Engineer: The target is a YdhG-like domain-containing protein: MVQSRAANVDDFMQEVAPERRPALDRLRALCLERFGADSEVMAFGMPAYGDPKSPLVAFNSQKQHIAIYPGRAALDAFAERLAGVDRGGGCVRWKKPDKIDFDLLADILDHVRDTGRGGC

The starting design is a 72-residue minibinder: MDEVIDEVFEKMKKVPYYDPLMDLFRDEINAARMDGASREEIERITRRFLRRVRNPRYRRLLRELLRRLRAL

A model of the two together, with the target as the first chain:
């Protein structure tokens, strides 16, 4: 489901491939715990959290990987722990759901909750 | 601009050949959109990938994106 037309995240999750769904359910849970259900929206075809009008983090299921977009500032702050992880300037990627480092992701999401996307 | 990007992404889903560069392209665009990127930033990313992508169907879609962004 590279680009979802789902109106809400519950519908998005039904589109997720079965082998990835447990990992995305867990990622969703981490986001809900940190940002609250009131912040959960669909933005740019992706589940997004933090602020409905200006979300702080999003995730998606691309064709061959799961991507999380917590912003460049958060990823730069975790650069040492992200050594060897497939990343871009504003995203981090995992091809295999069972390889996802949820402890690292939880810490990154805590950072985003505490500091925003690196600005005001 | 978001509608144009979404429409082009929908067309990319239908290309039968998989190119891993297109996943990276979507990631770069999505990260940029989350940051409120300008039209010019989206164009720069698209031109950068157009230099790398070889599949003619994907290249046509990237050129369509540039054309439609310039028309806004």
């Amino acid at each position: 489901m590279v680009q979802s037309r789902a109106a809400n995240v519950d519908d998005f999750m039904q589109e997720v491939a079965p082998e990835r769904r447990p990992a995305l359910d867990r990622l969703r849970a981490l986001c809900l715990e940190r940002f609250g259900a009131d912040s959960e929206v669909m933005a740019f075809g992706m589940p997004a959290y933090g602020d409905p009008k200006s979300p702080l983090v999003a995730f998606n299921s691309q064709k061959q990987h799961i991507a999380i977009y917590p912003g460049r500032a958060a990823l730069d702050a975790f650069a040492e722990r992200l050594a060897g992880v497939d990343r871009g300037g504003g995203c981090v990627r995992w091809k295999k759901p069972d390889k996802i480092d949820f402890d690292l992701l939880a810490d990154i999401l805590d950072h985003v909750r505490d500091t925003g996307r690196g600005g005001c | 601009m978001d509608e144009v990007i979404d429409e082009v992404f929908e067309k990319m889903k239908k290309v039968p050949y998989y190119d891993p560069l297109m996943d990276l392209f979507r990631d770069e665009i999505n990260a940029a959109r989350m940051d409120g990127a300008s039209r010019e930033e989206i164009e720069r990313i698209t031109r950068r990938f157009l230099r790398r992508v070889r599949n003619p169907r994907y290249r046509r879609l990237l050129r369509e994106l540039l054309r439609r962004l310039r028309a806004l």

Where do they meet?

Analyst: The structures and binding effects are all computed, not measured. The binder's second helix lies across target strand residues M46, V57, A58, Y69 and R93, reaching the loop from Q62 to H65. Its first helix meets the target's V2, Q3 and R5, and both helices touch target F44.

Engineer: After N30F, does the binder hold the target more or less avidly?

Analyst: Apparently neither; predicted binding is about the same. N30, on the second helix, rests against target M46 and Y69. Phenylalanine keeps those contacts and adds target Q3 and F44, but binder F9 loses target Q3, and binder D23 loses target K63. The gains and losses may cancel. The starting design remains the parent.

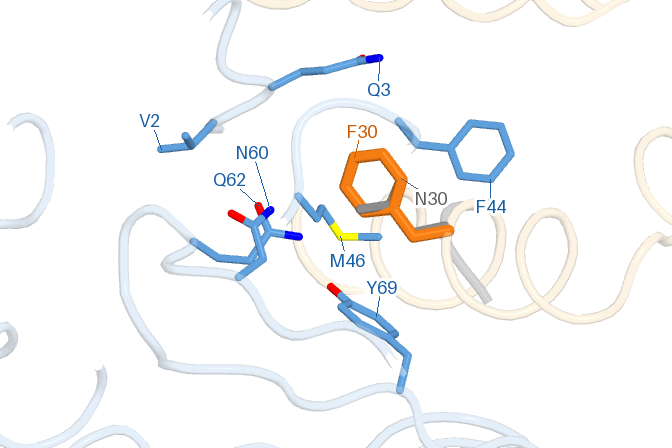
N30F, with the old side chain gray, the new one orange and target residues blue, including Q3, F44, M46 and Y69. Dashes in these pictures mark polar contacts in a single prediction; the text goes by what most predictions agree on, which may be fewer bonds.

Engineer: Is the L24Y mutant predicted to be the better binder?

Analyst: Yes, predicted better. Leucine at this second-helix position touches target R93. Tyrosine keeps that contact, reaches target H65 and hydrogen-bonds to target D86, so a ring with a polar tip seems to suit this polar patch. Binder E28 also gains a salt bridge to target R93. L24Y is carried forward.

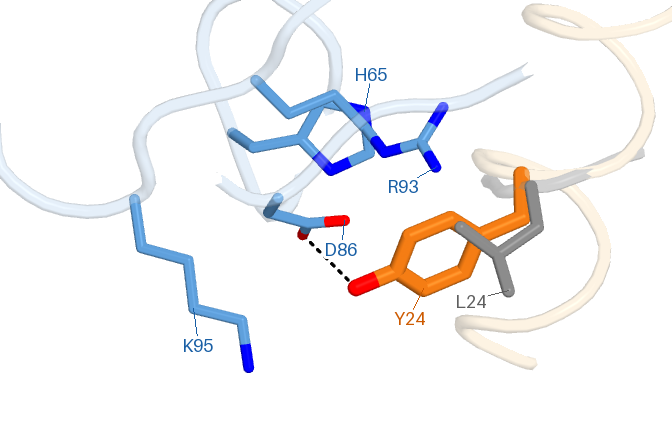
L24Y beside target H65, D86, R93 and K95.

Engineer: Describe the binding consequence of R33G.

Analyst: Decline, and the predicted drop is large. R33, on the second helix, lies against target F44, which glycine hardly reaches. Binder E28 also loses its salt bridge to target R93. Removing the side chain probably uncovers the ring, and glycine may loosen the helix too.

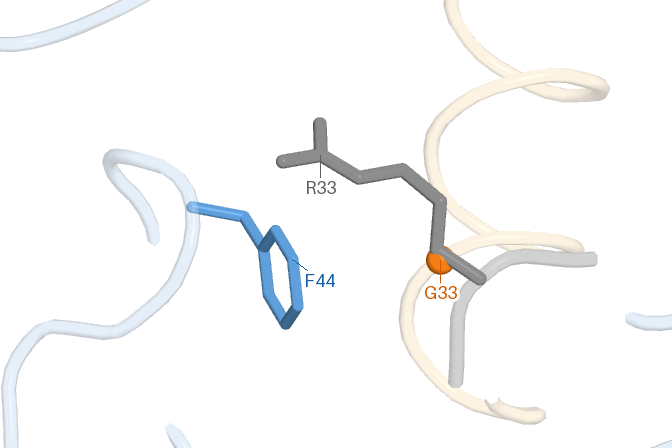
R33G beside target F44.

Engineer: Does R33L push affinity up or down?

Analyst: Down, in the prediction. Leucine still contacts target F44, but binder Y24 loses its hydrogen bond to target D86, and the E28 salt bridge goes again. Hydrophobic contact alone apparently cannot replace arginine, so the parent keeps R33.

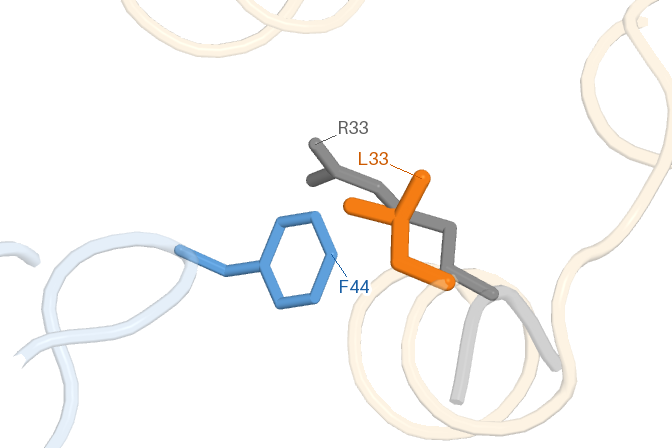
R33L beside target F44.

Engineer: How would you characterise the impact of F9L on the bound state?

Analyst: Its modelled stability is essentially unaltered. Either side chain at this first-helix position sits against target Q3, suggesting that the ring is dispensable. Elsewhere, binder N30 gains a hydrogen bond to target Y69, while binder K13 loses touch with target V2. The parent stays.

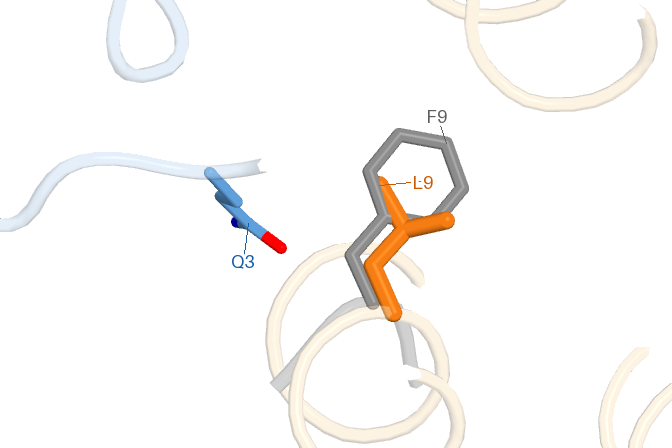
F9L beside target Q3.

Engineer: After D35A, is binding more or less avid?

Analyst: More avid, the prediction suggests. D35, on the second helix, forms a salt bridge with target R117 and a hydrogen bond to the backbone of target R72. Alanine trades these for contact with target G119, while binder N30 hydrogen-bonds to target Y69 and binder M34 meets target M46. A small, helix-friendly residue may let its neighbours settle well enough to outweigh the lost charge pair. D35A joins L24Y in the parent.

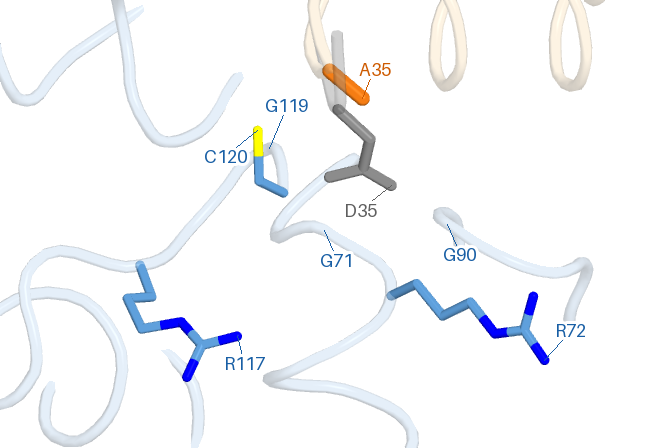
D35A near target R72, R117, G119 and C120.

Engineer: Is D23L predicted to improve on that parent?

Analyst: No, predicted worse. D23, on the second helix, nestles against target Q62, K63 and H65 and hydrogen-bonds to the backbone of K63 and Q64. Leucine touches target Q64 and H65, but its side chain cannot make those bonds, which probably explains the decline. Neighbouring binder Y24 also loses target H65 and D86.

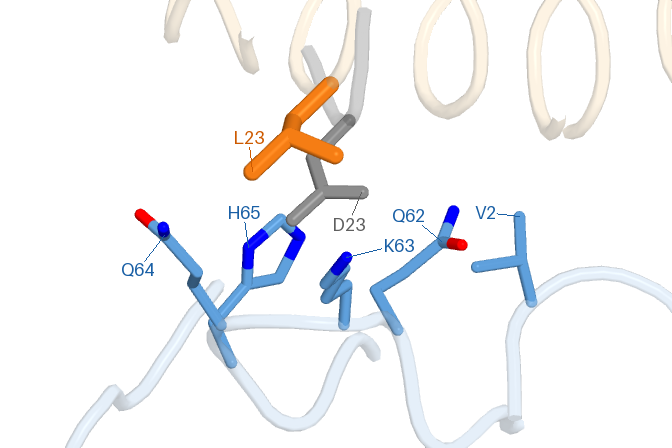
D23L near target Q62, K63, Q64 and H65.

Engineer: What is the consequence of Y24D?

Analyst: Decline, predicted to be steep. Aspartate only grazes target H65 and R93, where tyrosine lies against them, and the hydrogen bond to target D86 disappears. It is probably too short to fill the space, and D86 may repel its charge. Y24 stays.

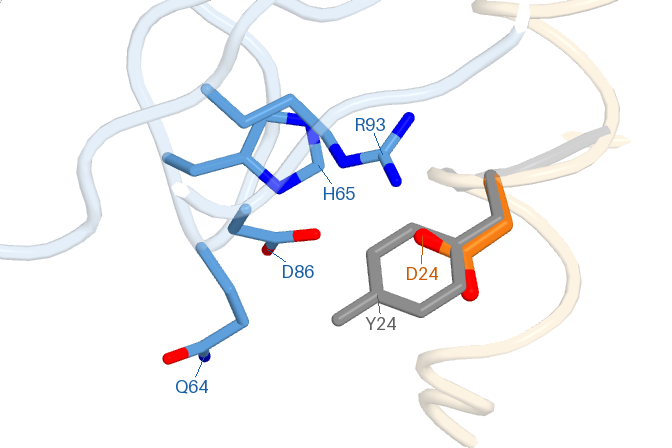
Y24D near target Q64, H65, D86 and R93.

Engineer: I'd welcome your opinion on whether D6S moves affinity up or down.

Analyst: Up, as computed. D6, on the first helix, already hydrogen-bonds to target Q3. Serine does so through both its side chain and its backbone. Binder E10 now bonds to Q3 as well, and binder K13 regains target V2. The smaller, neutral side chain may let the target's N-terminal segment fit more closely. The parent becomes D6S/L24Y/D35A.

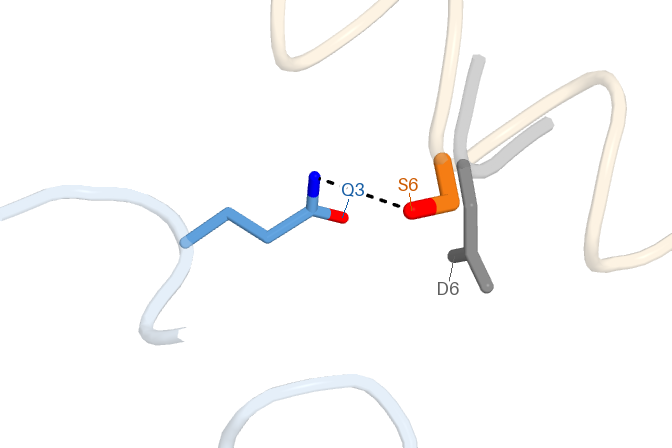
D6S beside target Q3.

Engineer: What does Y18F do to the bound state?

Analyst: It leaves the predicted stability about the same. Y18 sits in a binder loop against target K63 and Q64, and phenylalanine preserves those contacts. The hydroxyl makes no hydrogen bond to the target in this parent, which may be why removing it matters little. The substitution is not kept.

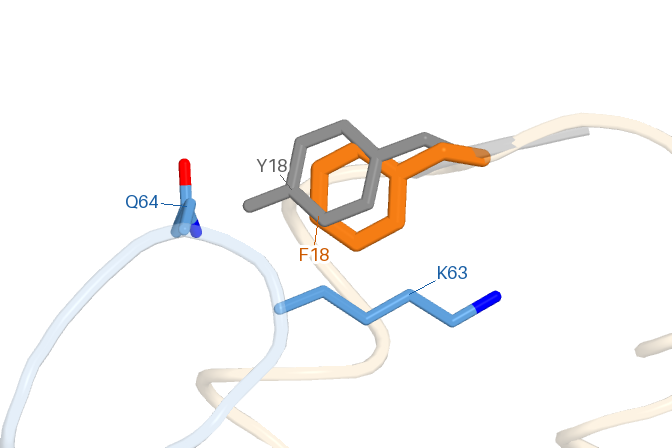
Y18F beside target K63 and Q64.

Engineer: With D23A, does the binder bind more or less avidly?

Analyst: Less avidly, by the prediction. Alanine loses aspartate's hydrogen bonds to the backbone of target K63 and Q64 and scarcely reaches H65. Binder Y24 again loses target H65 and D86, and binder R26 loses its bond to target Q62. Together with the leucine mutant, this suggests that polar anchoring here also positions the neighbours.

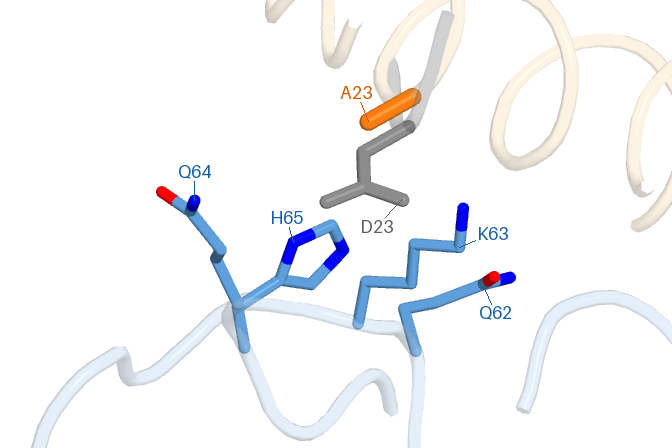
D23A near target Q62, K63, Q64 and H65.

Engineer: Is the R33F mutant expected to be the better binder?

Analyst: No, it is predicted to be far worse. Like arginine, phenylalanine lies against target F44, and binder I5, I29 and N30 now join it there. However, target Q3 loses hydrogen bonds with binder E10, K13 and the backbone of S6. Gathering around F44 may come at the expense of the first helix's grip.

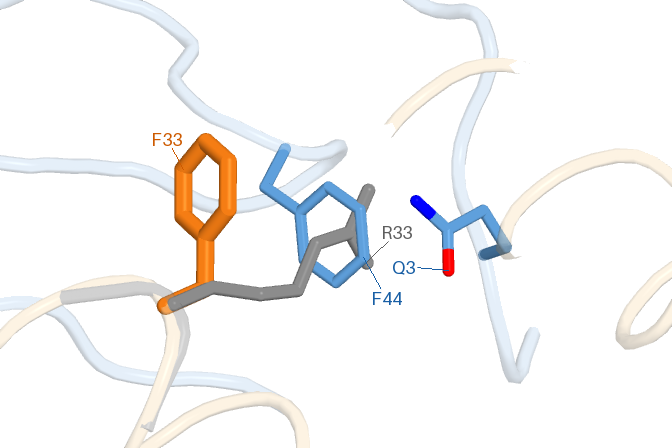
R33F near target Q3 and F44.

Engineer: Give me a verdict on the effect of E28H.

Analyst: Decline, a large one as computed. In the parent, E28 on the second helix only brushes target G88 and G89. The mutant cannot be placed reliably on the target, so the contacts do not explain the result. E28 stays.

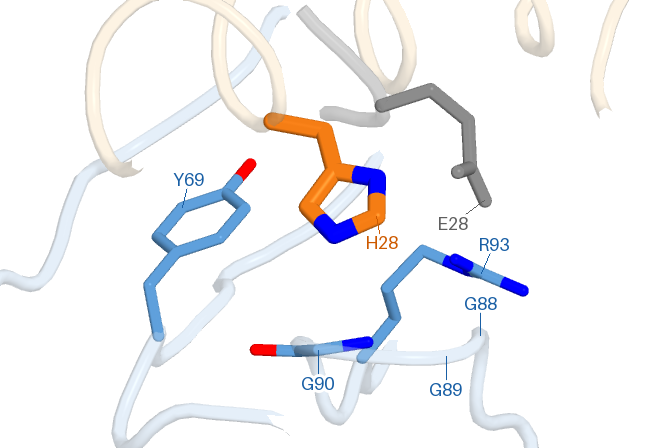
E28H with target Y69, G88, G89, G90 and R93.

Engineer: Would D23E send affinity up or down?

Analyst: Neither direction, it seems from the prediction. Glutamate retains aspartate's bonds to the backbone of target K63 and Q64 and adds a hydrogen bond to target H65. Meanwhile binder Y24 loses contact with H65, and binder R26 loses its bond to target Q62. Keeping the carboxylate appears sufficient, but the parent is unchanged.

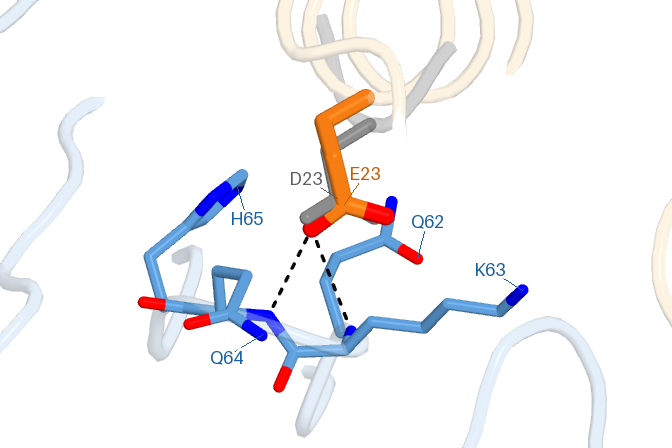
D23E near target Q62, K63, Q64 and H65.

Engineer: How would you characterise the bound state after Y18D?

Analyst: It is predicted to be stabilised. Tyrosine rests against target K63 and Q64, whereas aspartate gives up Q64, stays against K63 and forms a salt bridge with it. Binder D23 also gains packing against target Q64, and binder K13 against target Q3. A complementary charge seems to suit the lysine better than either aromatic ring does. Y18D enters the parent.

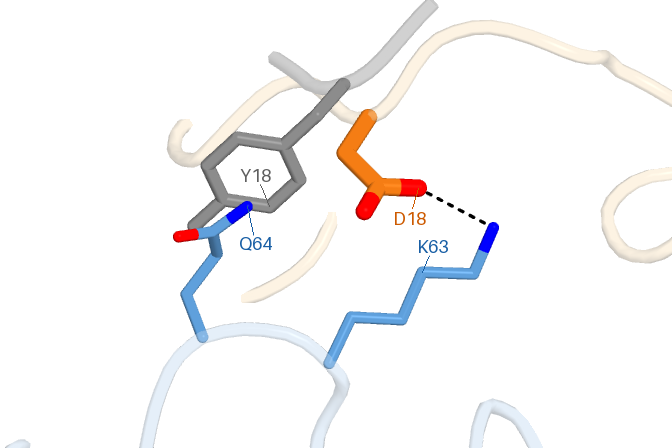
Y18D beside target K63 and Q64.

Engineer: After D27N, is the target bound more or less avidly?

Analyst: Far less avidly, according to the prediction. D27, on the second helix, hydrogen-bonds to target Q62, H65 and Y69, touches C91 and forms a salt bridge with R93. Asparagine keeps the bonds to Q62 and Y69 and still touches R93, but loses the salt bridge, the H65 bond and the C91 contact. Binder S6 and E10 also lose their bonds to target Q3. Since the side chains are similar in size, the missing charge is the likely cause.

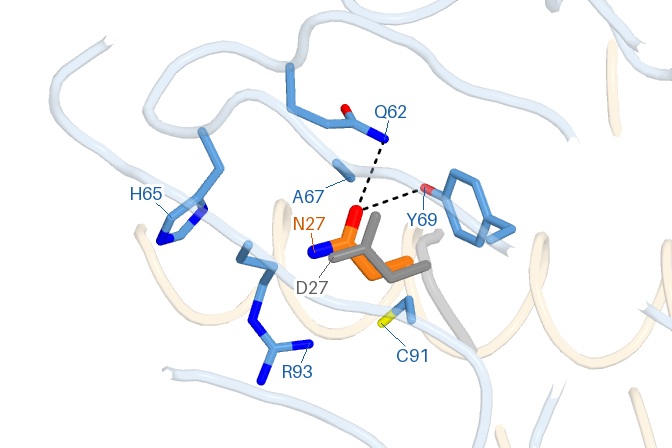
D27N among target Q62, H65, Y69, C91 and R93.

Engineer: With D18 now in the parent, is D23E predicted to be the better binder?

Analyst: No, predicted comparable. Glutamate preserves aspartate's contacts along target Q62 to H65, including the backbone bonds, and again adds a hydrogen bond to H65. But binder D18 loses its salt bridge to target K63, and binder R26 its bond to target Q62. The extra length may cost the neighbours as much as it gains, and D23 stays.

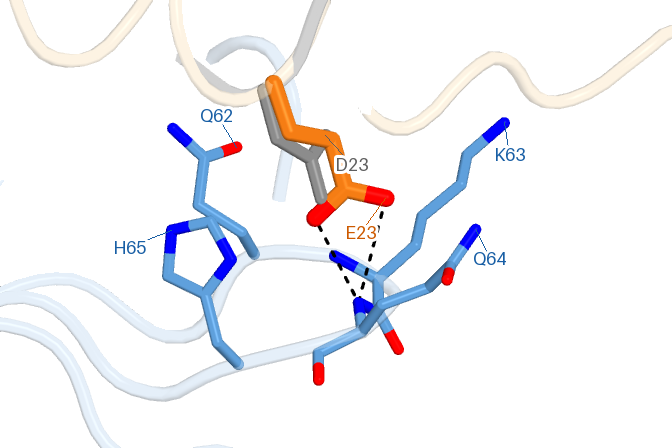
D23E in the parent carrying D18, near target Q62, K63, Q64 and H65.

Engineer: Which design comes out best overall?

Analyst: D6S/Y18D/L24Y/D35A, which has a confidently modelled interface and is predicted to bind far better than the start: MDEVISEVFEKMKKVPYDDPLMDYFRDEINAARMAGASREEIERITRRFLRRVRNPRYRRLLRELLRRLRAL

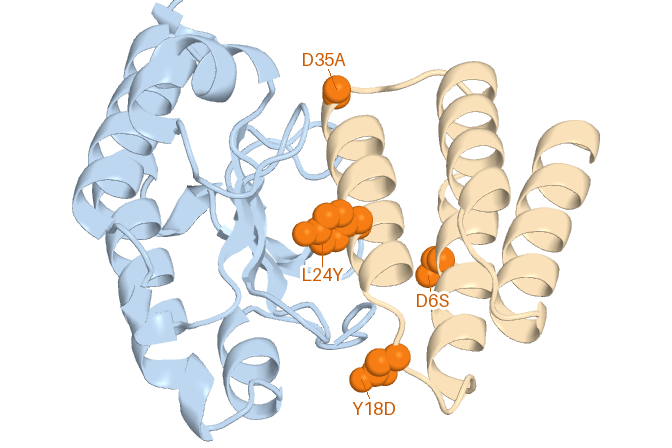
The whole final complex, with the target pale blue, the binder pale orange and the side chains changed by D6S/Y18D/L24Y/D35A as orange spheres.

Engineer: What does this target want from a binder?

Analyst: The predictions favor well-placed carboxylates on the binder: D27 facing target R93 and H65, aspartate or glutamate at 23 for the backbone of target K63 and Q64, and D18 beside the K63 side chain. They also favor tyrosine at 24, spanning target H65, R93 and D86, and arginine at 33 against target F44. Small, neutral residues fare better than aspartate elsewhere, with serine at 6 beside target Q3 and alanine at 35. Binder M34 covers the target's hydrophobic patch around M46 and V57, though no mutant tests it.

They argue against leucine or alanine at 23, aspartate at 24, asparagine at 27, and glycine, leucine or phenylalanine at 33. Histidine at 28 is also disfavored, for unclear reasons. Extra aromatic packing around target F44 brings no predicted gain, perhaps because it disturbs contacts elsewhere along the interface.